Designing a nanobody against CutA

How can a binder grip a surface where charged groups crowd around a few small hydrophobic side chains? This site on CutA, a divalent-cation tolerance protein from Sphingomonadaceae, combines glutamate-rich helices with an adjoining loop, and any polar group buried there needs a partner to replace the water it loses. All structures and binding outcomes here are computational estimates, and none has been measured.

The target sequence is MSDIALLQTTFGTAEEAEAVARVLVEEGLAACVNVMASCTSIFHWKDAVQTEVETPVLFKTSMARALALRDRLIELHSYDLPMIELWPAAATEDGARWIEETLAR

The starting nanobody, which serves as the first lead, is QVQLQESGGGLVQAGGSLRLSCAASGTDDGLHLMGWYRQAPGKEREFVATITRRGTTIYADSVKGRFTISRDNAKNTVYLQMNSLKPEDTAVYYCAVYLRGFRGRLYWGQGTQVTVSS

Predicted structure:
Amino acid sequence: MSDIALLQTTFGTAEEAEAVARVLVEEGLAACVNVMASCTSIFHWKDAVQTEVETPVLFKTSMARALALRDRLIELHSYDLPMIELWPAAATEDGARWIEETLAR
Amino acid sequence: QVQLQESGGGLVQAGGSLRLSCAASGTDDGLHLMGWYRQAPGKEREFVATITRRGTTIYADSVKGRFTISRDNAKNTVYLQMNSLKPEDTAVYYCAVYLRGFRGRLYWGQGTQVTVSS
Repeated sequence: MSDIALLQTTFGTAEEAEAVARVLVEEGLAACVNVMASCTSIFHWKDAVQTEVETPVLFKTSMARALALRDRLIELHSYDLPMIELWPAAATEDGARWIEETLAR
Repeated sequence: QVQLQESGGGLVQAGGSLRLSCAASGTDDGLHLMGWYRQAPGKEREFVATITRRGTTIYADSVKGRFTISRDNAKNTVYLQMNSLKPEDTAVYYCAVYLRGFRGRLYWGQGTQVTVSS
């Protein structure tokens, strides 16, 4: 097992999620992006509990590019305060190699 | 509210060119991502091109090399130069613009018809 980096965020629409994913793959910051089925988000905003539909996205990249991916994702995201989670994950040796080779393009 | 004015569609022969534009009004803030989608009769809307504020461009494989997306940030306008048009490019073309905000906002244009005759 070799470590890769995972980043997760949500977008307000599937269209934005896909557009940002395409940019981050094209810029060589993400090797693969999973745009998921919509979710229900429940949160506090302006003293009330809000319920919204969002599109969750999982980005897969190398440990070396994780912070650059995060910073670019913040810049591209349309939210004023996007919630972005970053963590290392063990991948298969072949999976980690594919990520490294894909990012070297 | 943000309003989008699309123009530049029409009828053209195969091999010809068209330039679409989409101007956004009704916002003081600069626009974020901008792009183009299209929908042919009986088909789902599909991605055509996207451009970031800094100018990174992404194209669907079917249009790469023939279409060019560009933007003028001072005018809040996105363009799609369509060259070497094919009958399969016939569709209603929609601009999409993103405005930053609490959850962001995605705005769609009304659509402009592009018809490519053989």

Residues are numbered sequentially along each chain, without an antibody numbering scheme.

1. What does proline in place of His32 do in CDR1, where the histidine lies against the target's Leu76 and Ser78 and hydrogen-bonds to the backbone of Glu75 and Leu76? Predicted affinity rises, and this becomes the current lead. Proline keeps only the Leu76 contact, while the binder's Arg100 trades a backbone bond with Tyr79 for bonds with Glu75 and His77. Proline may stiffen the loop or make room for that arginine.

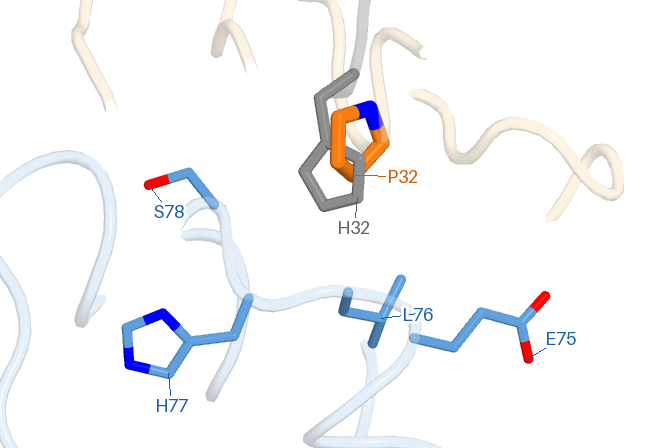
Proline (orange) in place of His32 (gray), with the target's Glu75, Leu76, His77 and Ser78 in blue. Throughout, dashed lines are the polar contacts of just the one model drawn; some don't hold up in repeat predictions, and the text doesn't count them.

2. In CDR3, Tyr98 rests on the target's Glu15 and Glu16, and Arg100 bonds to the backbone of Ile74, Glu75 and His77. What follows from phenylalanine in place of Tyr98 and lysine in place of Arg100? The predicted effect is positive, and both mutations are kept. Those contacts survive, and lysine also touches Ser78. Its compact charged tip may suit the carbonyls at the helix end, though either mutation could explain the gain.

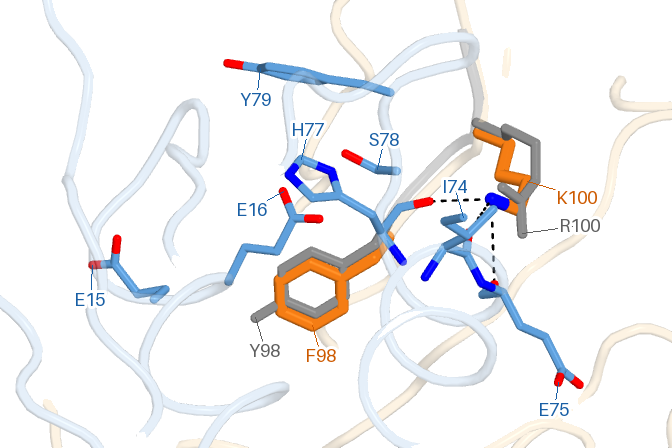
Phenylalanine in place of Tyr98 and lysine in place of Arg100, near the target's Glu15, Glu16 and Ile74 to Tyr79.

3. How does the current lead respond to valine in place of Pro32, leucine in place of Ile58 and tyrosine in place of Leu106? The original residues touch, respectively, the target's Leu76, the Arg22/Val23/Glu26 patch and Glu15. Predicted affinity falls sharply. Valine and leucine keep their predecessors' partners, but tyrosine leaves Glu15 for Thr13, Glu16 and Ser78, hydrogen-bonding to the last two. The binder's Leu33 loses Ala19, so disturbed packing may outweigh the added bonds.

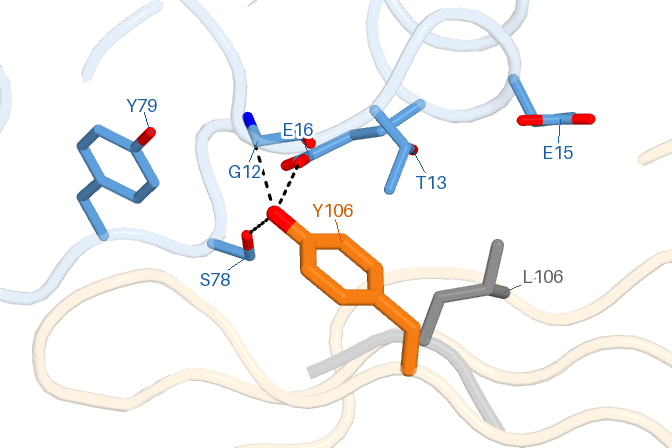
Tyrosine in place of Leu106, near the target's Thr13, Glu15, Glu16 and Ser78.

4. Thr56 in CDR2 touches and hydrogen-bonds to the target's Glu27, while Arg103 in CDR3 forms a salt bridge with the target's Glu54 and leans on Tyr79. What happens with serine in place of Thr56 and glycine in place of Arg103? The predicted effect is strongly negative. Serine preserves the bond without the packing, and glycine loses the bridge and only grazes Tyr79. This round cannot separate the two costs.

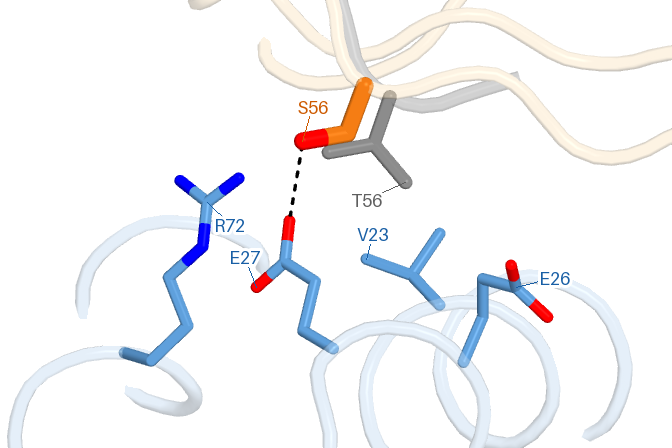
Serine in place of Thr56, near the target's Val23, Glu26, Glu27 and Arg72.

5. What about threonine in place of Gly101, whose backbone pairs with that of the target's Ser78 and Asp80? Predicted affinity holds about level, and the current lead stays. Both bonds persist, probably because they need no particular side chain and a small one fits.

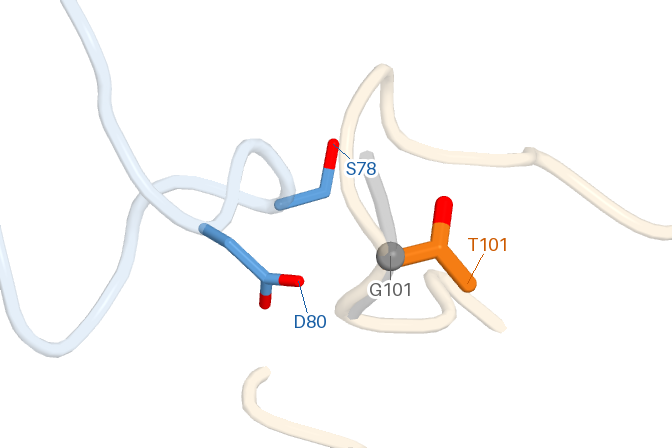
Threonine in place of Gly101, beside the target's Ser78 and Asp80.

6. What is the effect of glycine in place of Arg103 alone, given the arginine's contacts with the target's Glu54 and Tyr79? Predicted affinity drops steeply. The salt bridge and most of the Tyr79 contact vanish, as does the bond from the binder's Lys100 to Glu75. This mutation could account for round 4 by itself, probably through lost charge pairing and a looser loop.

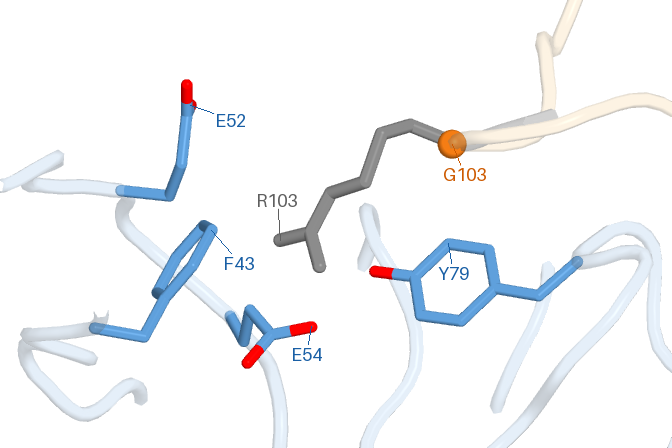
Glycine in place of Arg103, with the target's Phe43, Glu52, Glu54 and Tyr79.

7. Leu33 covers the target's Ala19 and Val20, whereas Leu99 only brushes Ser78. How do histidine in place of Leu33 and isoleucine in place of Leu99 fare? The predicted effect is negative. Histidine keeps Val20 but loses Ala19, and isoleucine remains peripheral. A polar ring on a hydrophobic patch is the likelier cause, though it is not tested alone.

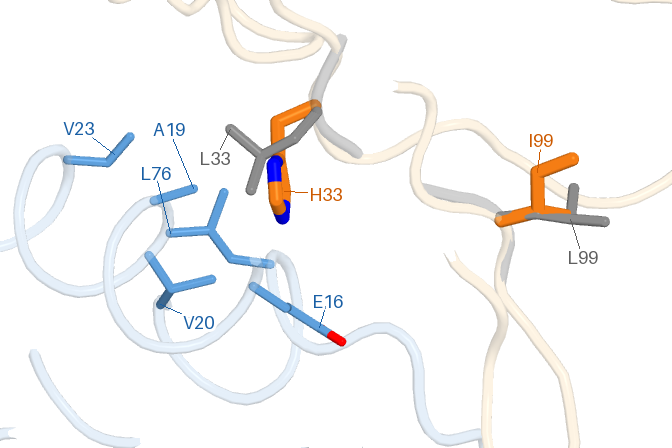
Histidine in place of Leu33 and isoleucine in place of Leu99, with the target's Ala19, Val20, Val23 and Leu76.

8. What comes of threonine in place of Lys100, which touches the target's Ser78 and bonds to the backbone of Ile74, Glu75 and His77? Predicted affinity falls. Only the Ser78 contact remains, presumably because threonine is too short to reach the carbonyls and has no charge to offer them.

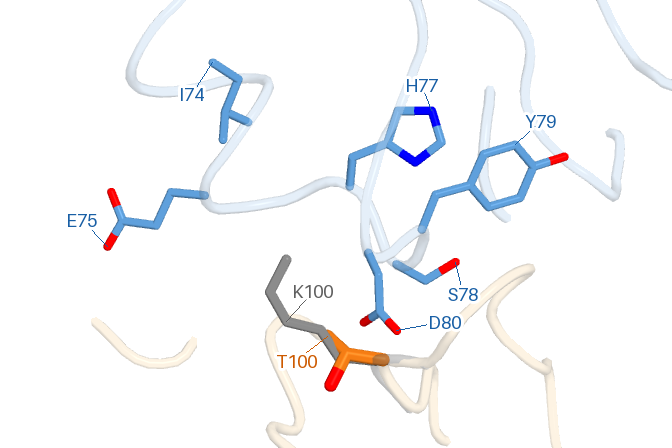
Threonine in place of Lys100, beside the target's Ile74 to Asp80.

9. How do phenylalanine in place of Leu33 and valine in place of Thr56 perform, where leucine meets the target's Ala19 and Val20 and threonine bonds to Glu27? There is a large fall in predicted affinity. Phenylalanine extends its contacts to Val23 and Leu76, while valine touches Glu27 without bonding. The ring may crowd the helices, or the carboxylate may suffer from losing its partner.

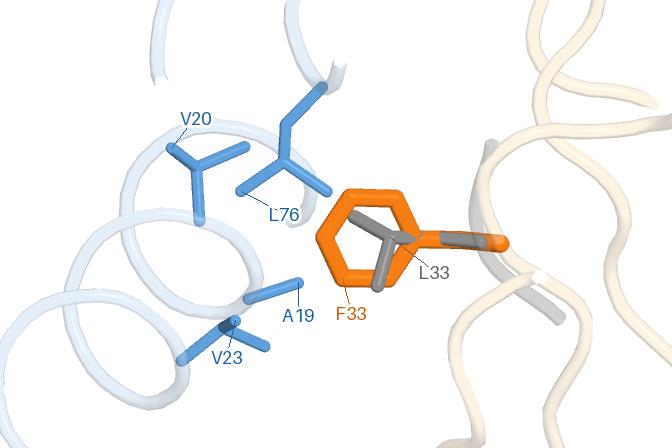
Phenylalanine in place of Leu33, among the target's Ala19, Val20, Val23 and Leu76.

10. Phe98 sits on the target's Glu15 and Glu16, and Gly101 pairs with the backbone of Ser78 and Asp80. What results from tyrosine in place of Phe98 and phenylalanine in place of Gly101? The predicted effect is heavily negative. The model finds no reliable binding arrangement, so contacts cannot explain it. Since earlier designs accommodate Tyr98, suspicion falls on bulk at position 101.

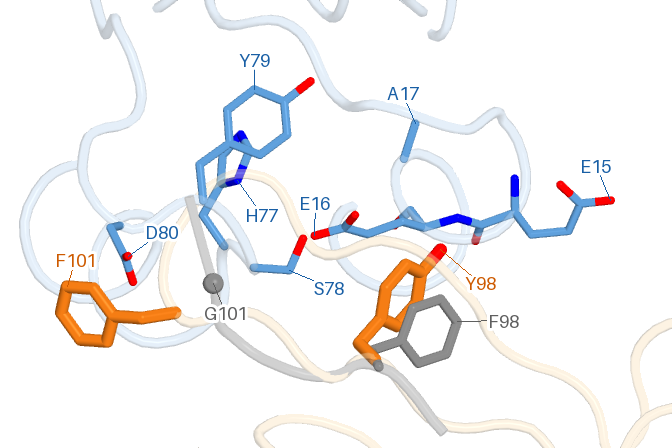
Tyrosine in place of Phe98 and phenylalanine in place of Gly101, overlaid on the earlier pose near the target's Glu15, Glu16, Ser78 and Asp80.

11. What happens with valine in place of Ile58, valine in place of Leu99 and proline in place of Phe102? Ile58 meets the target's Arg22, Val23 and Glu26, Leu99 skims Ser78, and Phe102 touches Trp45 and bonds through its backbone to Asp80. Predicted affinity rises, and all three enter the current lead. The valines keep the same contacts, while proline merely grazes Tyr79 and Asp80. The binder's Gly101 gains another bond to Asp80, and its Thr52 gains one to Arg72. Proline may preorganize CDR3, but the credit cannot be assigned.

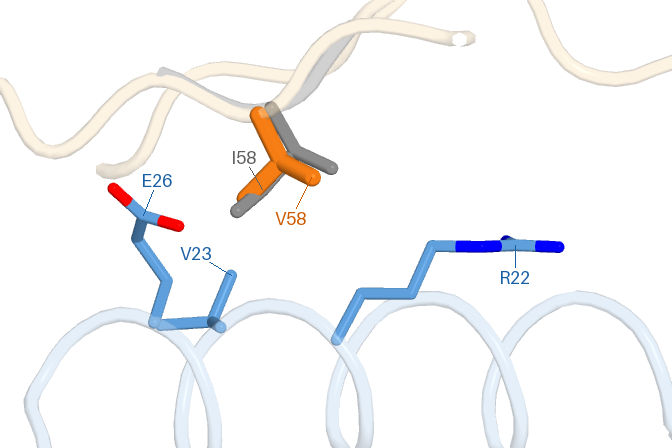
Valine in place of Ile58, against the target's Arg22, Val23 and Glu26.

12. Thr56 bonds to the target's Glu27, and Lys100 to the backbone of Ile74, Glu75 and His77. How does the design take glutamate in place of Thr56 and tyrosine in place of Lys100? Predicted affinity falls a long way. Glutamate forms a salt bridge with Arg72 but sits near the negative Glu27, and the binder's Thr52 loses its Arg72 bond. Tyrosine retains only the Glu75 bond, so both mutations plausibly contribute.

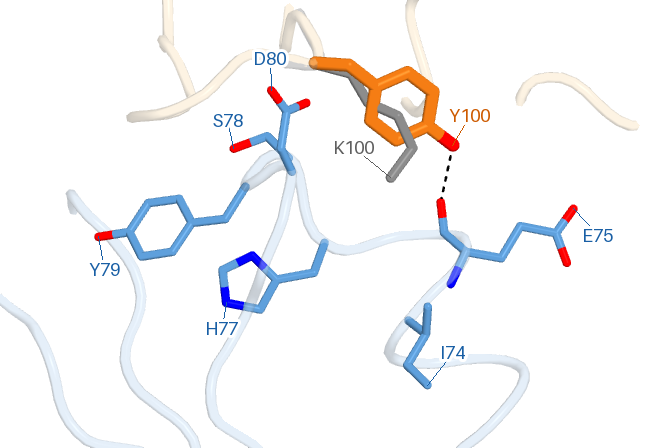
Tyrosine in place of Lys100, beside the target's Ile74 to Asp80.

13. What do phenylalanine in place of Leu33, valine in place of Thr50 and asparagine in place of Gly101 bring? Leu33 covers the target's Ala19 and Val20, Thr50 skims Ala19 and Val23, and Gly101 bonds to Ser78 and Asp80. The predicted effect is strongly negative. Contacts change little: position 101 loses its extra Asp80 bond, and the binder's Lys100 swaps Glu75 for Tyr79. That hardly explains the size of the loss, though Phe33 also features in round 9.

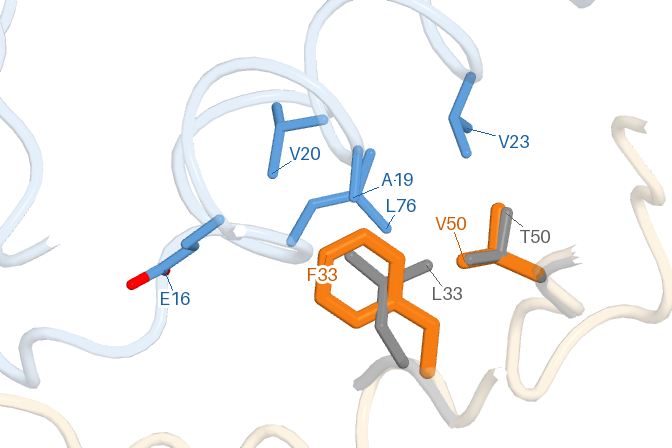
Phenylalanine in place of Leu33 and valine in place of Thr50, near the target's Ala19, Val20 and Val23.

14. What does aspartate in place of Thr56 do alone, where threonine bonds to the target's Glu27? Predicted affinity declines. Aspartate bridges to Arg72 but lies close to Glu27, and the binder's Arg54 switches its salt bridge from Glu75 to Glu27. Repulsion and the lost hydrogen bond apparently outweigh the new pairing.

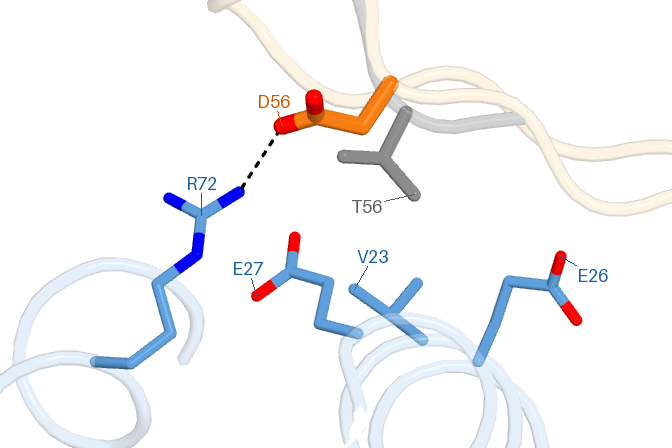
Aspartate in place of Thr56, near the target's Glu27 and Arg72.

15. Thr52 touches the target's Val23 and Leu76 and bonds to Arg72, while Arg54 bridges to Glu75 and lies against the like-charged Arg72. What follows from isoleucine in place of Thr52 and glycine in place of Arg54? The predicted effect is negative. Isoleucine keeps the packing without the bond, and glycine makes no lasting contact. Any relief from repulsion seems too small to repay the lost polar interactions.

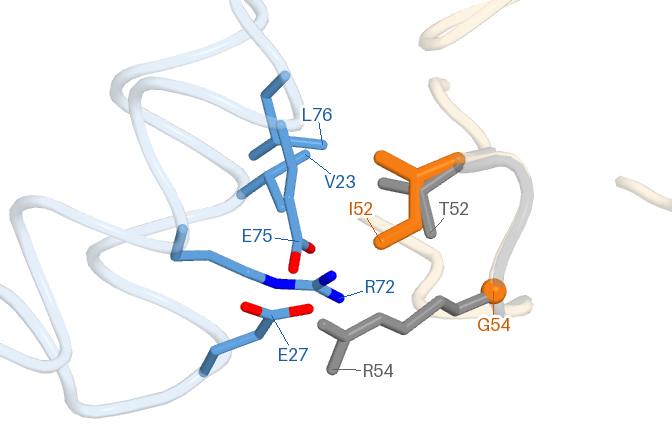
Isoleucine in place of Thr52 and glycine in place of Arg54, with the target's Val23, Arg72, Glu75 and Leu76.

16. How do tyrosine in place of Pro32, asparagine in place of Thr56 and methionine in place of Pro102 fare? The old residues respectively touch the target's Leu76, bond to Glu27, and graze Tyr79 and Asp80. Predicted affinity drops sharply. Tyrosine adds bonds to Glu16 and the Leu76 backbone, asparagine leaves Glu27 for Arg72, and methionine reaches Trp45 and Asp80. However, the binder's Thr52 and Gly101 lose the bonds gained in round 11, and removing both prolines may loosen the loops.

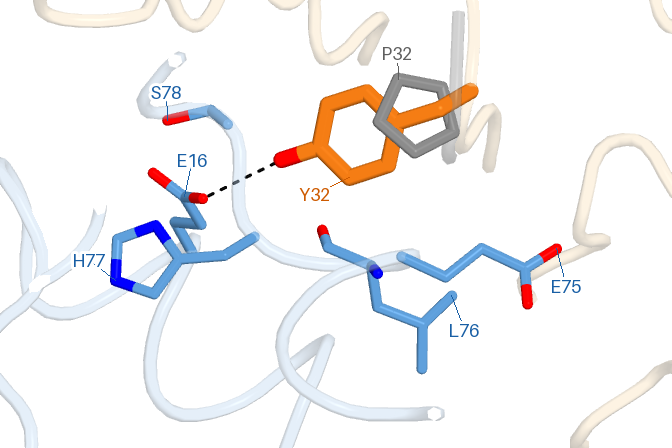
Tyrosine in place of Pro32, near the target's Glu16 and Glu75 to Ser78.

The best design is the lead from round 11, carrying Pro32, Val58, Phe98, Val99, Lys100 and Pro102. Its predicted affinity is far above that of the start, and its interface is modelled with confidence.

Its sequence is QVQLQESGGGLVQAGGSLRLSCAASGTDDGLPLMGWYRQAPGKEREFVATITRRGTTVYADSVKGRFTISRDNAKNTVYLQMNSLKPEDTAVYYCAVFVKGPRGRLYWGQGTQVTVSS

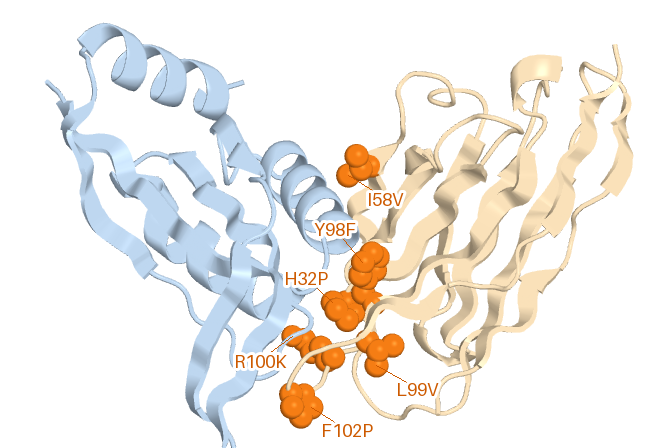
The final complex, with the target in pale blue, the binder in pale orange and the mutated side chains as orange spheres.

On the target's helices, the predictions favor modest hydrophobic side chains: the binder's Pro32 on Leu76, Leu33 on Ala19 and Val20, and Val58 on Arg22, Val23 and Glu26. Its Phe47 rests on the target's Arg22, while Phe98, Leu106 and Trp108 surround Glu15.

For polar contacts, they favor a long, positive side chain at binder position 100 for the helix-end carbonyls, and a small residue at 101, followed by proline, for backbone pairing with the target's Ser78 and Asp80. Threonines at 52 and 56 suit the target's Arg72 and Glu27, and the binder's Arg54 pairs with Glu75. Arg103 appears worth keeping, although it is not among the final model's main contacts.

The predictions argue against negative charge at binder position 56, threonine at 100 and glycine at 103. Rings at 33 and bulk at 101 also look unfavorable, though they appear only alongside other mutations. Extra contacts alone do not reliably raise predicted affinity here.